How does a small protein grip a surface that offers mostly charged and polar groups, all well served by water? The target here, a probable glycine cleavage system H protein from Asgard group archaea, poses that problem. The site combines a helical stretch bearing acidic side chains, a polar loop, and strands that expose a valine and a tyrosine. Every structure and binding effect below is computed, and none is measured.

Target sequence: MVKVQKDTELYDVPDDLLYVQFIGTVGHVWVRLENGKARVGITDYGQKQLKEIVYVEVPSTGSEVEMLVFEGENPKSKPIGTIESQKTSIELFSPISGKIEEINDEIEDNPSIINQDPYDDGWIALIDPSNLENEKEKLWTAEKYAQELENL

Starting binder, a 67-residue minibinder: MKELIEKLESLEAKFKKQKREFAGYFRNAVESGEPEQALHIFEVGLKMVGHKERKFEALRREMEAAQ

Computed backbone of the complex, before any changes:
Amino acid sequence: MVKVQKDTELYDVPDDLLYVQFIGTVGHVWVRLENGKARVGITDYGQKQLKEIVYVEVPSTGSEVEMLVFEGENPKSKPIGTIESQKTSIELFSPISGKIEEINDEIEDNPSIINQDPYDDGWIALIDPSNLENEKEKLWTAEKYAQELENL
Amino acid sequence: MKELIEKLESLEAKFKKQKREFAGYFRNAVESGEPEQALHIFEVGLKMVGHKERKFEALRREMEAAQ
Repeated sequence: MVKVQKDTELYDVPDDLLYVQFIGTVGHVWVRLENGKARVGITDYGQKQLKEIVYVEVPSTGSEVEMLVFEGENPKSKPIGTIESQKTSIELFSPISGKIEEINDEIEDNPSIINQDPYDDGWIALIDPSNLENEKEKLWTAEKYAQELENL
Repeated sequence: MKELIEKLESLEAKFKKQKREFAGYFRNAVESGEPEQALHIFEVGLKMVGHKERKFEALRREMEAAQ
């Protein structure tokens, strides 16, 4: 487990996960590779910036998604959903291209589980990747994500 | 049929709970003098209601397919 200290907050960054590139508030999505599938959710940093999450909108199973990429500082990829707290919202982007195989049914009715356990019970989607070998090399290690998070 | 009844009852209970939660969030924001937050909560509440309506429609289609 990597930990990042920013001001008075401490953020967990599991060292066995991969992370999509972020710019500002866009990104902050983790990936766990499981038997050729990709389980995804938002990071501890992402959920702490939102505070209490009250609603999550995700696509249906079978939906096609594309890996978050940037054109300059702006996302070129389409968001796959939204995550809403009492104060603000963020767009959720996929860390990998593929097809949504499963959505965590629990987050529809208990979205605060993302706050309580972002890296385990708070997972959002399971993706069947379409370009894993190429896209995997573009994902950050925990060390790289932590370094970038310290500079944010 | 028992399974469909349990699904309906579960969906109704979850919807009632979330409506109560959003009403609370909204009330607290208003009482705290946070009008922008209250509007945000209201808009998210509309999204939540729309989502639950789609869940009820999916159940209705499941019931029709079971005939």

Two binder helices form the interface. Helix 1 runs past the target's Asp109, Glu108, Val54 and Glu52. Helix 2 reaches from the target's Ser85–Thr88 loop, across Glu84 and Tyr55, to Glu108 and Asp109. All substitutions are in the binder, each variant being built on and compared with the best design so far.

## Lysine at 18

Does Q18K bring stronger binding? No, predicted binding matches the starting design. On helix 1, Gln18 hydrogen-bonds to the backbone of the target's Glu108. Lysine bonds to the backbone of Asp109 instead and rests against that residue, apparently an even trade. Gln18 stays.

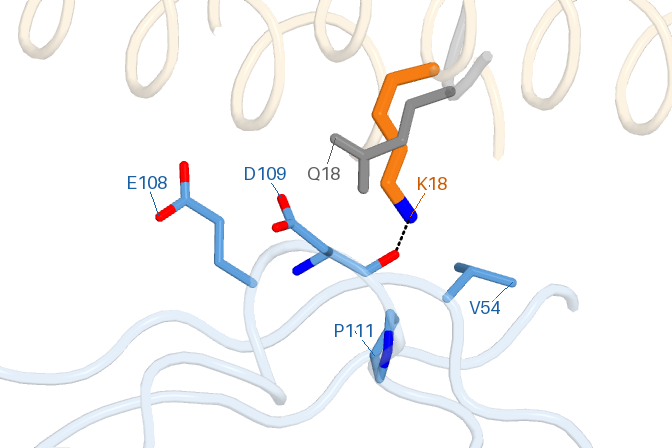
Q18K near the target's Val54, Glu108, Asp109 and Pro111, with the old side chain gray, the new one orange and target residues blue. Each close-up shows one of several predicted models, with close polar atoms joined by dashes; some don't hold up in repeat predictions, and the text doesn't count them.

## Leucines at 37 and 40

What would you anticipate from Q37L/H40L? A steep predicted decline, with no reliable bound structure. Both helix 2 residues normally face the target's loop: Gln37 touches Lys87, while His40 lies along Gln86, Lys87 and Thr88 and hydrogen-bonds to the backbone of Ser85 and Thr88. Leucine cannot make those bonds, a plausible cause, though the substitutions are not tested separately.

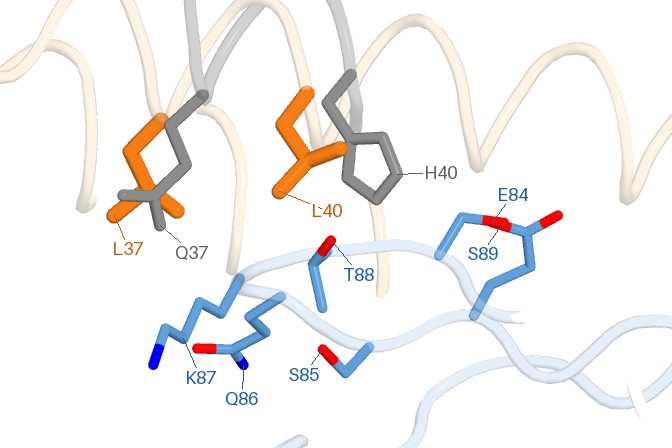
Q37L/H40L beside target residues Glu84 through Ser89.

## Aromatics at 40 and 41

Is H40Y/I41W an upgrade? No, it is a large predicted downgrade, and the binder cannot be placed with confidence. His40 and Ile41 both sit against the target's Gln86. Larger rings may crowd the loop, and tyrosine is unlikely to reproduce histidine's bonding geometry.

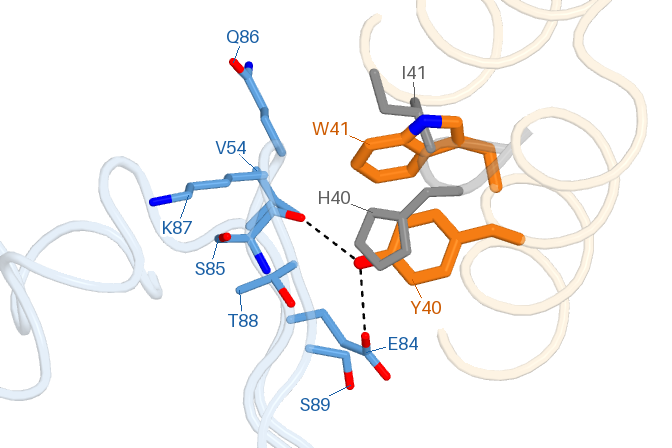
H40Y/I41W with the target's Val54 and Glu84 through Ser89.

## Phenylalanine at 14

True or false: K14F would outperform the best design so far. False, it is predicted to bind far worse, without a dependable docking position. Lys14 on helix 1 lies against the target's Asp109 and forms a salt bridge with it. Phenylalanine probably fails because it puts an uncharged, greasy ring beside that carboxylate.

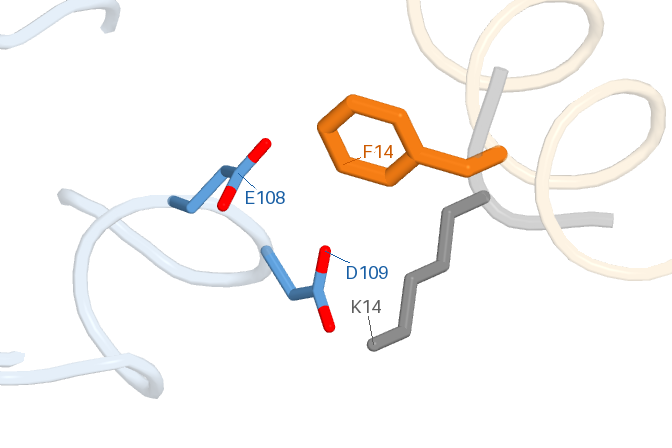
K14F next to the target's Glu108 and Asp109.

## Leucine at 18

Is Q18L predicted to strengthen or weaken binding? To weaken it. Leucine gives up glutamine's bond to the target's Glu108 backbone and finds no lasting contact, although the binder's Lys55 now leans on Glu108. Since lysine is tolerated here, the position seems to favor a flexible hydrogen-bond donor.

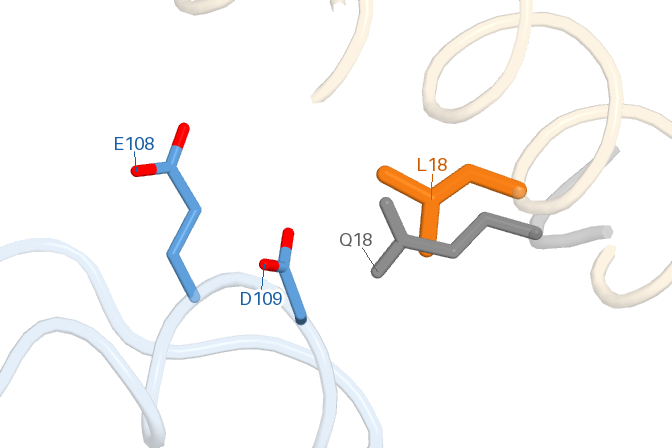
Q18L alongside the target's Glu108 and Asp109.

## Proline at 41

On a budget that covers only improvements, does I41P qualify? It doesn't; predicted binding falls sharply and the complex becomes uncertain. Ile41 rests on the target's Gln86. Proline shortens that side chain and lacks the backbone NH a helix relies on, so it may also distort helix 2.

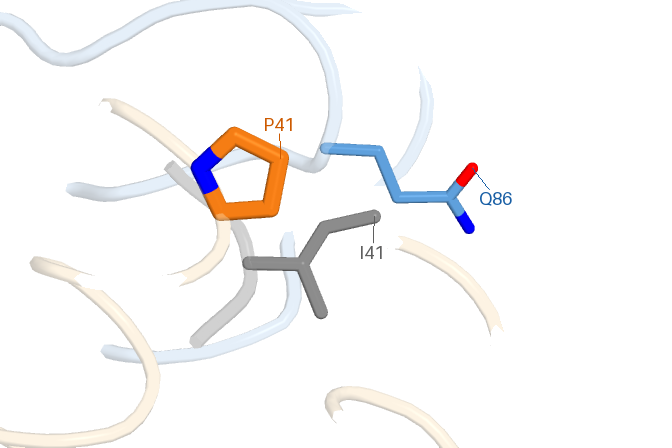
I41P opposite the target's Gln86.

## Proline at 22

Does F22P make binding stronger? No, it is predicted to be much weaker, and no convincing complex emerges. Phe22 covers the target's Val54, one of the site's few nonpolar side chains. Proline removes the covering ring and probably kinks helix 1 too.

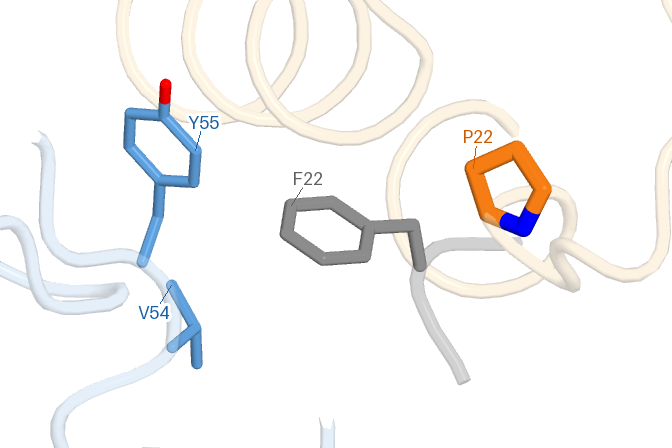
F22P near the target's Val54 and Tyr55.

## Proline at 25, alanine at 54

If you tried Y25P/R54A, what would you expect? A large predicted decline, leaving the binding arrangement unresolved. Tyr25 on helix 1 hydrogen-bonds to the target's Glu52 and touches Val54 and Gln86, whereas the binder's Arg54 on helix 2 has no persistent partner on the target. That makes proline the likelier culprit, though it is not tested alone.

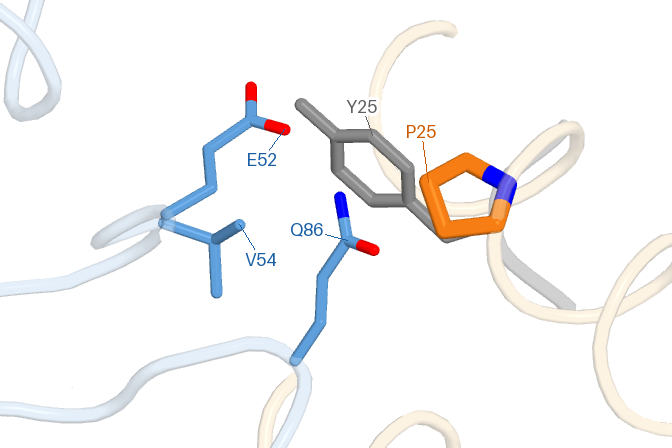
Y25P with the target's Glu52, Val54 and Gln86.

## Phenylalanine at 25, leucine at 47

Is Y25F/K47L an upgrade? No, the prediction is a sideways move, and neither substitution is kept. Phe25 loses the hydrogen bond to the target's Glu52 but still touches Val54 and Gln86. On helix 2, Leu47 loses lysine's salt bridge to the target's Glu84 but stays against Tyr55. Packing seems to matter more than polar bonds at these positions, unless opposing effects cancel.

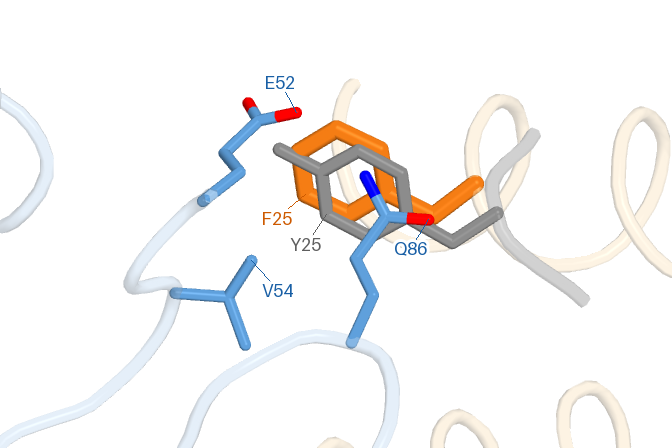
Y25F facing the target's Glu52, Val54 and Gln86.

## Aromatics at 18 and 22

True or false: Q18F/F22Y would beat the best design so far. False, it is predicted to fall far short, with no trustworthy placement. Phenylalanine cannot replace Gln18's bond to the target's Glu108 backbone, and Tyr22 adds a hydroxyl to the ring that covers the target's Val54. Either could be responsible.

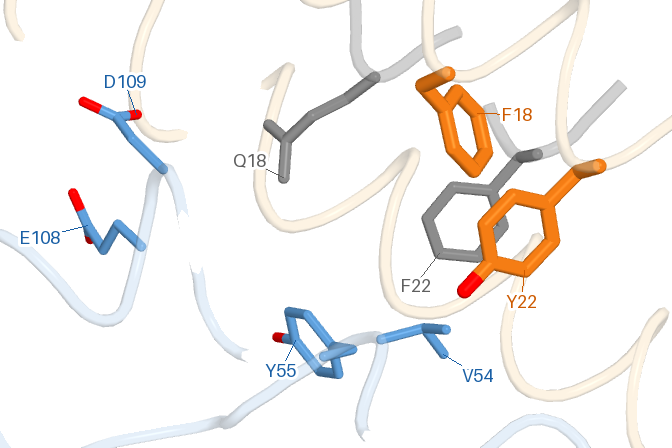
Q18F/F22Y with the target's Val54, Tyr55, Glu108 and Asp109.

## Tryptophan at 25

Is Y25W predicted to strengthen or weaken binding? To strengthen it. Tryptophan keeps the contacts with the target's Val54 and Gln86, and lies against Glu52 where tyrosine hydrogen-bonded to it. The binder's Gln18 also settles against Asp109. A broader ring plausibly covers more surface, consistent with the earlier hint that the hydroxyl is dispensable. Trp25 is carried forward.

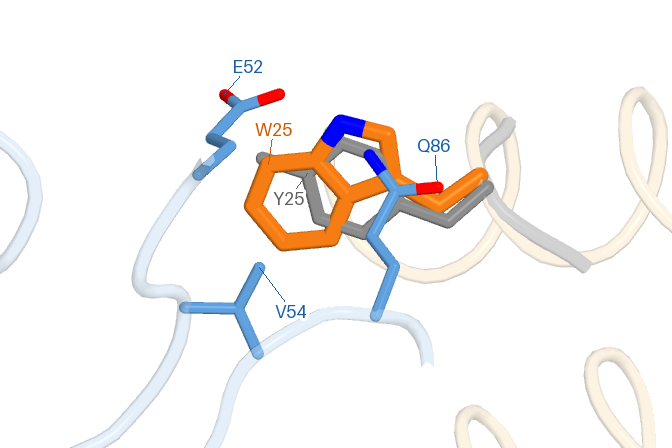
Y25W among the target's Glu52, Val54 and Gln86.

## Lysine at 37, tyrosine at 51

If only improvements get funded, does Q37K/H51Y qualify? It doesn't; predicted binding goes down. Lys37 retains the hydrogen bond that Gln37 now makes to the target's Gln86, but its packing shifts from Lys87 to Gln86. Farther along helix 2, His51 touches the target's Glu108; tyrosine does too, while hydrogen-bonding to it and reaching Tyr55. The binder's Arg54 even gains a salt bridge to the target's Glu57. These contacts don't explain the decline, and the pair is dropped.

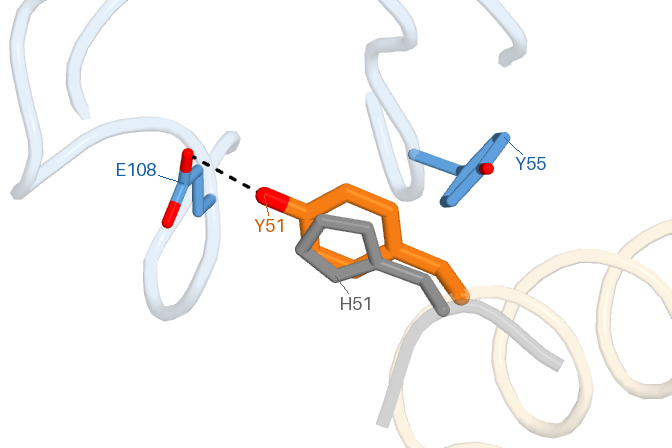
H51Y with the target's Tyr55 and Glu108.

## Valine at 22, glycine at 55

Does F22V/K55G bring stronger binding? No, predicted binding weakens greatly and the docking becomes unreliable. Valine offers the target's Val54 much less cover than Phe22 does. Glycine removes the salt bridge from the binder's Lys55 to the target's Glu108 and may loosen helix 2. Their shares of the loss are unknown.

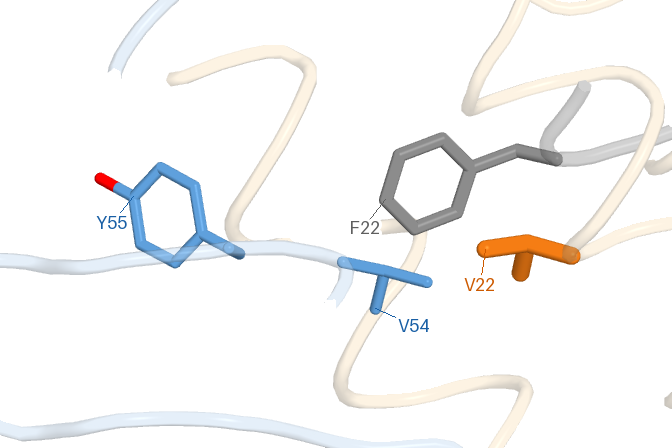
F22V beside the target's Val54 and Tyr55.

## Lysine at 11, arginine at 17

What would you anticipate from L11K/K17R? A predicted improvement. On helix 1, Leu11 makes no regular contact and Lys17 only grazes the target's Asp109. Now Lys11 forms salt bridges with Asp105 and Asp109, while Arg17 hydrogen-bonds to Asn110 and the Asp109 backbone.

Nearby, the binder's Gln18 and Lys52 gain bonds to the backbone of the target's Asp109 and Glu108, respectively, though Lys14 loses its salt bridge. Added positive charge and hydrogen bonding plausibly suit this acidic patch. Both substitutions are kept, with the credit undivided.

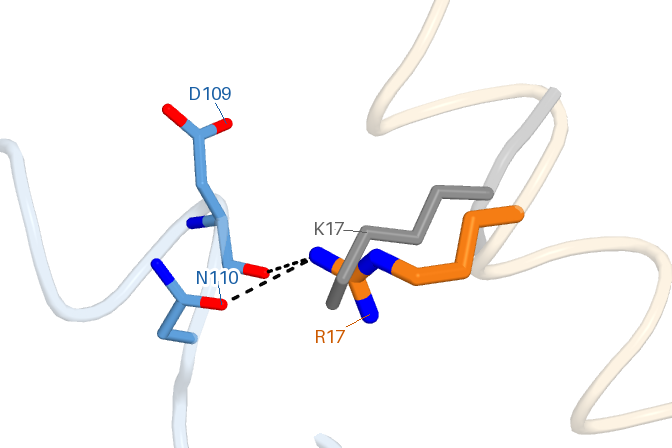
K17R near the target's Asp109 and Asn110.

## Histidine at 18, asparagine at 41

Is Q18H/I41N an upgrade? No, it is a major predicted downgrade, with no credible bound arrangement. Gln18 now bonds to the backbone of the target's Glu108 and Asp109, which the stiffer histidine may not manage. Asparagine, meanwhile, replaces Ile41's nonpolar surface against the target's Gln86 with an amide.

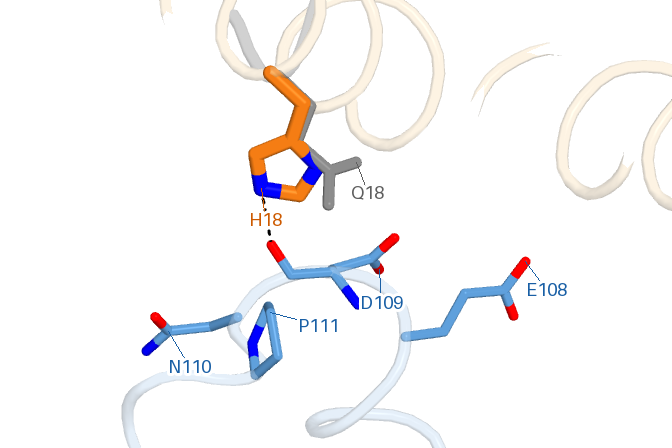
Q18H alongside the target's Glu108, Asp109, Asn110 and Pro111.

## Glutamine at 41, tyrosine at 55

True or false: I41Q/K55Y would outperform the best design so far. False, it is predicted to do much worse, and its position on the target is uncertain. Ile41's hydrocarbon contact with the target's Gln86 is again altered, and tyrosine cannot keep the binder's Lys55 salt bridge to Glu108. Every variant that replaces Ile41 fares badly, although only proline is tried alone.

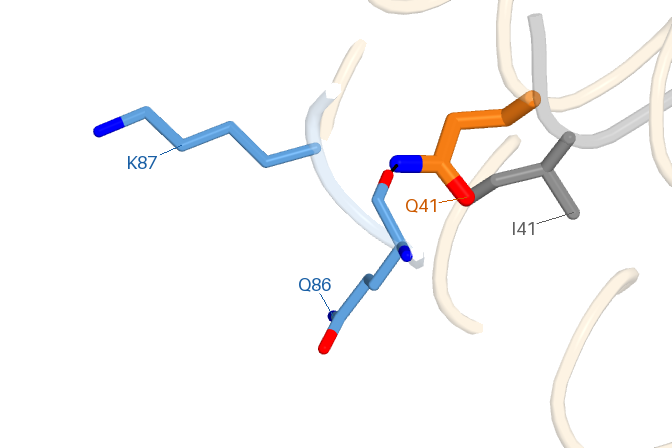
I41Q opposite the target's Gln86 and Lys87.

## Methionine at 51, tyrosine at 52

Is H51M/K52Y predicted to strengthen or weaken binding? To strengthen it. Met51 gives up the hydrogen bond His51 now makes to the target's Glu108, but packs against both Glu108 and Tyr55. The binder's Tyr52 exchanges lysine's Glu108 contacts and Asp109 salt bridge for a hydrogen bond to Asp109. Lys14 regains its salt bridge to Asp109, while Gln18 stops packing there.

Flexible methionine may fit well, and removing a lysine may ease crowding of positive charges. Tyr51 also reached the target's Tyr55 in a weaker variant, so that contact alone is no explanation. Both substitutions go forward.

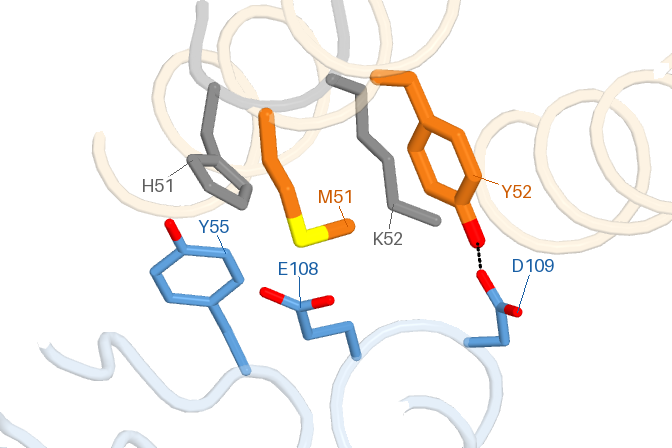
H51M/K52Y with the target's Tyr55, Glu108 and Asp109.

## Histidine at 17, alanine at 44

With money only for improvements, does R17H/V44A qualify? It doesn't; predicted binding drops. The shorter His17 loses arginine's bond to the target's Asp109 backbone. On helix 2, Val44 sits against the target's Tyr55 and Glu84, whereas alanine only brushes them and Val54. Gln18's backbone bonds and the packing of the binder's Lys55 on Glu108 also disappear. Both smaller side chains seem to fall short of their partners, and neither is kept.

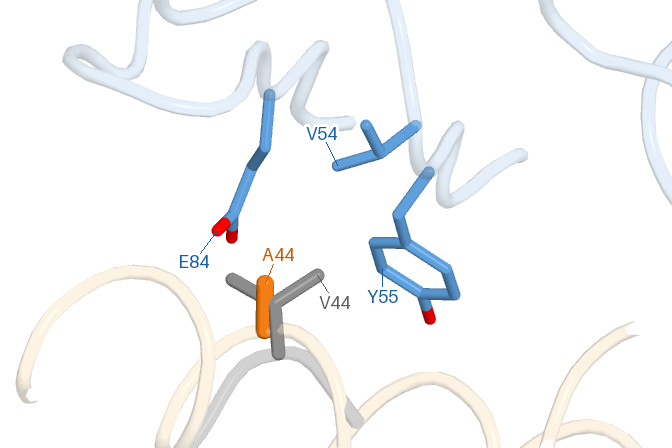
V44A near the target's Val54, Tyr55 and Glu84.

## What this target wants

The best design overall carries L11K/K17R/Y25W/H51M/K52Y. It is predicted to bind far better than the start, with a confidently modelled interface.

Final sequence: MKELIEKLESKEAKFKRQKREFAGWFRNAVESGEPEQALHIFEVGLKMVGMYERKFEALRREMEAAQ

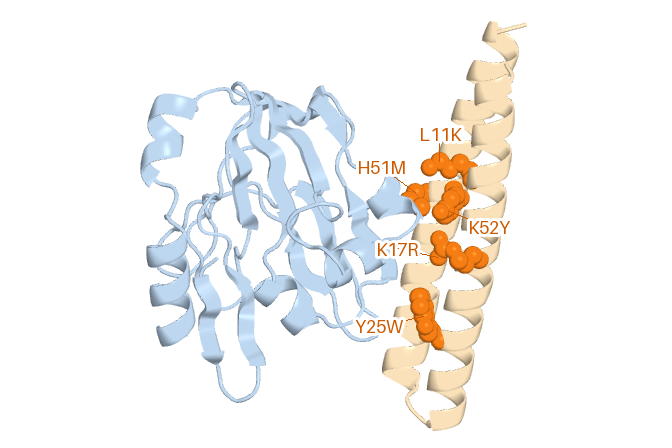
The final complex, with the target pale blue, the binder pale orange and side chains that differ from the start as orange spheres.

Around the target's Glu108 and Asp109, the predictions favor positive charges and hydrogen-bond donors: the binder's Lys11, Lys14 and Lys55 for salt bridges, Arg17 and Gln18 for the backbone, and Tyr52 for Asp109.

Over the target's strands they favor nonpolar cover. The binder's Phe22 and the broad Trp25 lie on Val54, while Val44, Met48, Met51 and Lys47 meet the target's Tyr55. Lys47's charge appears negotiable. At the target's loop, they favor keeping the binder's Gln37 and His40 for hydrogen bonding and Ile41 for packing on Gln86.

The predictions argue against prolines in the contact helices and greasy replacements at binder positions 14 and 18. With less certainty, because the substitutions come in pairs, they also discourage shrinking Phe22 or Val44, replacing His40, or removing the charge of Lys55.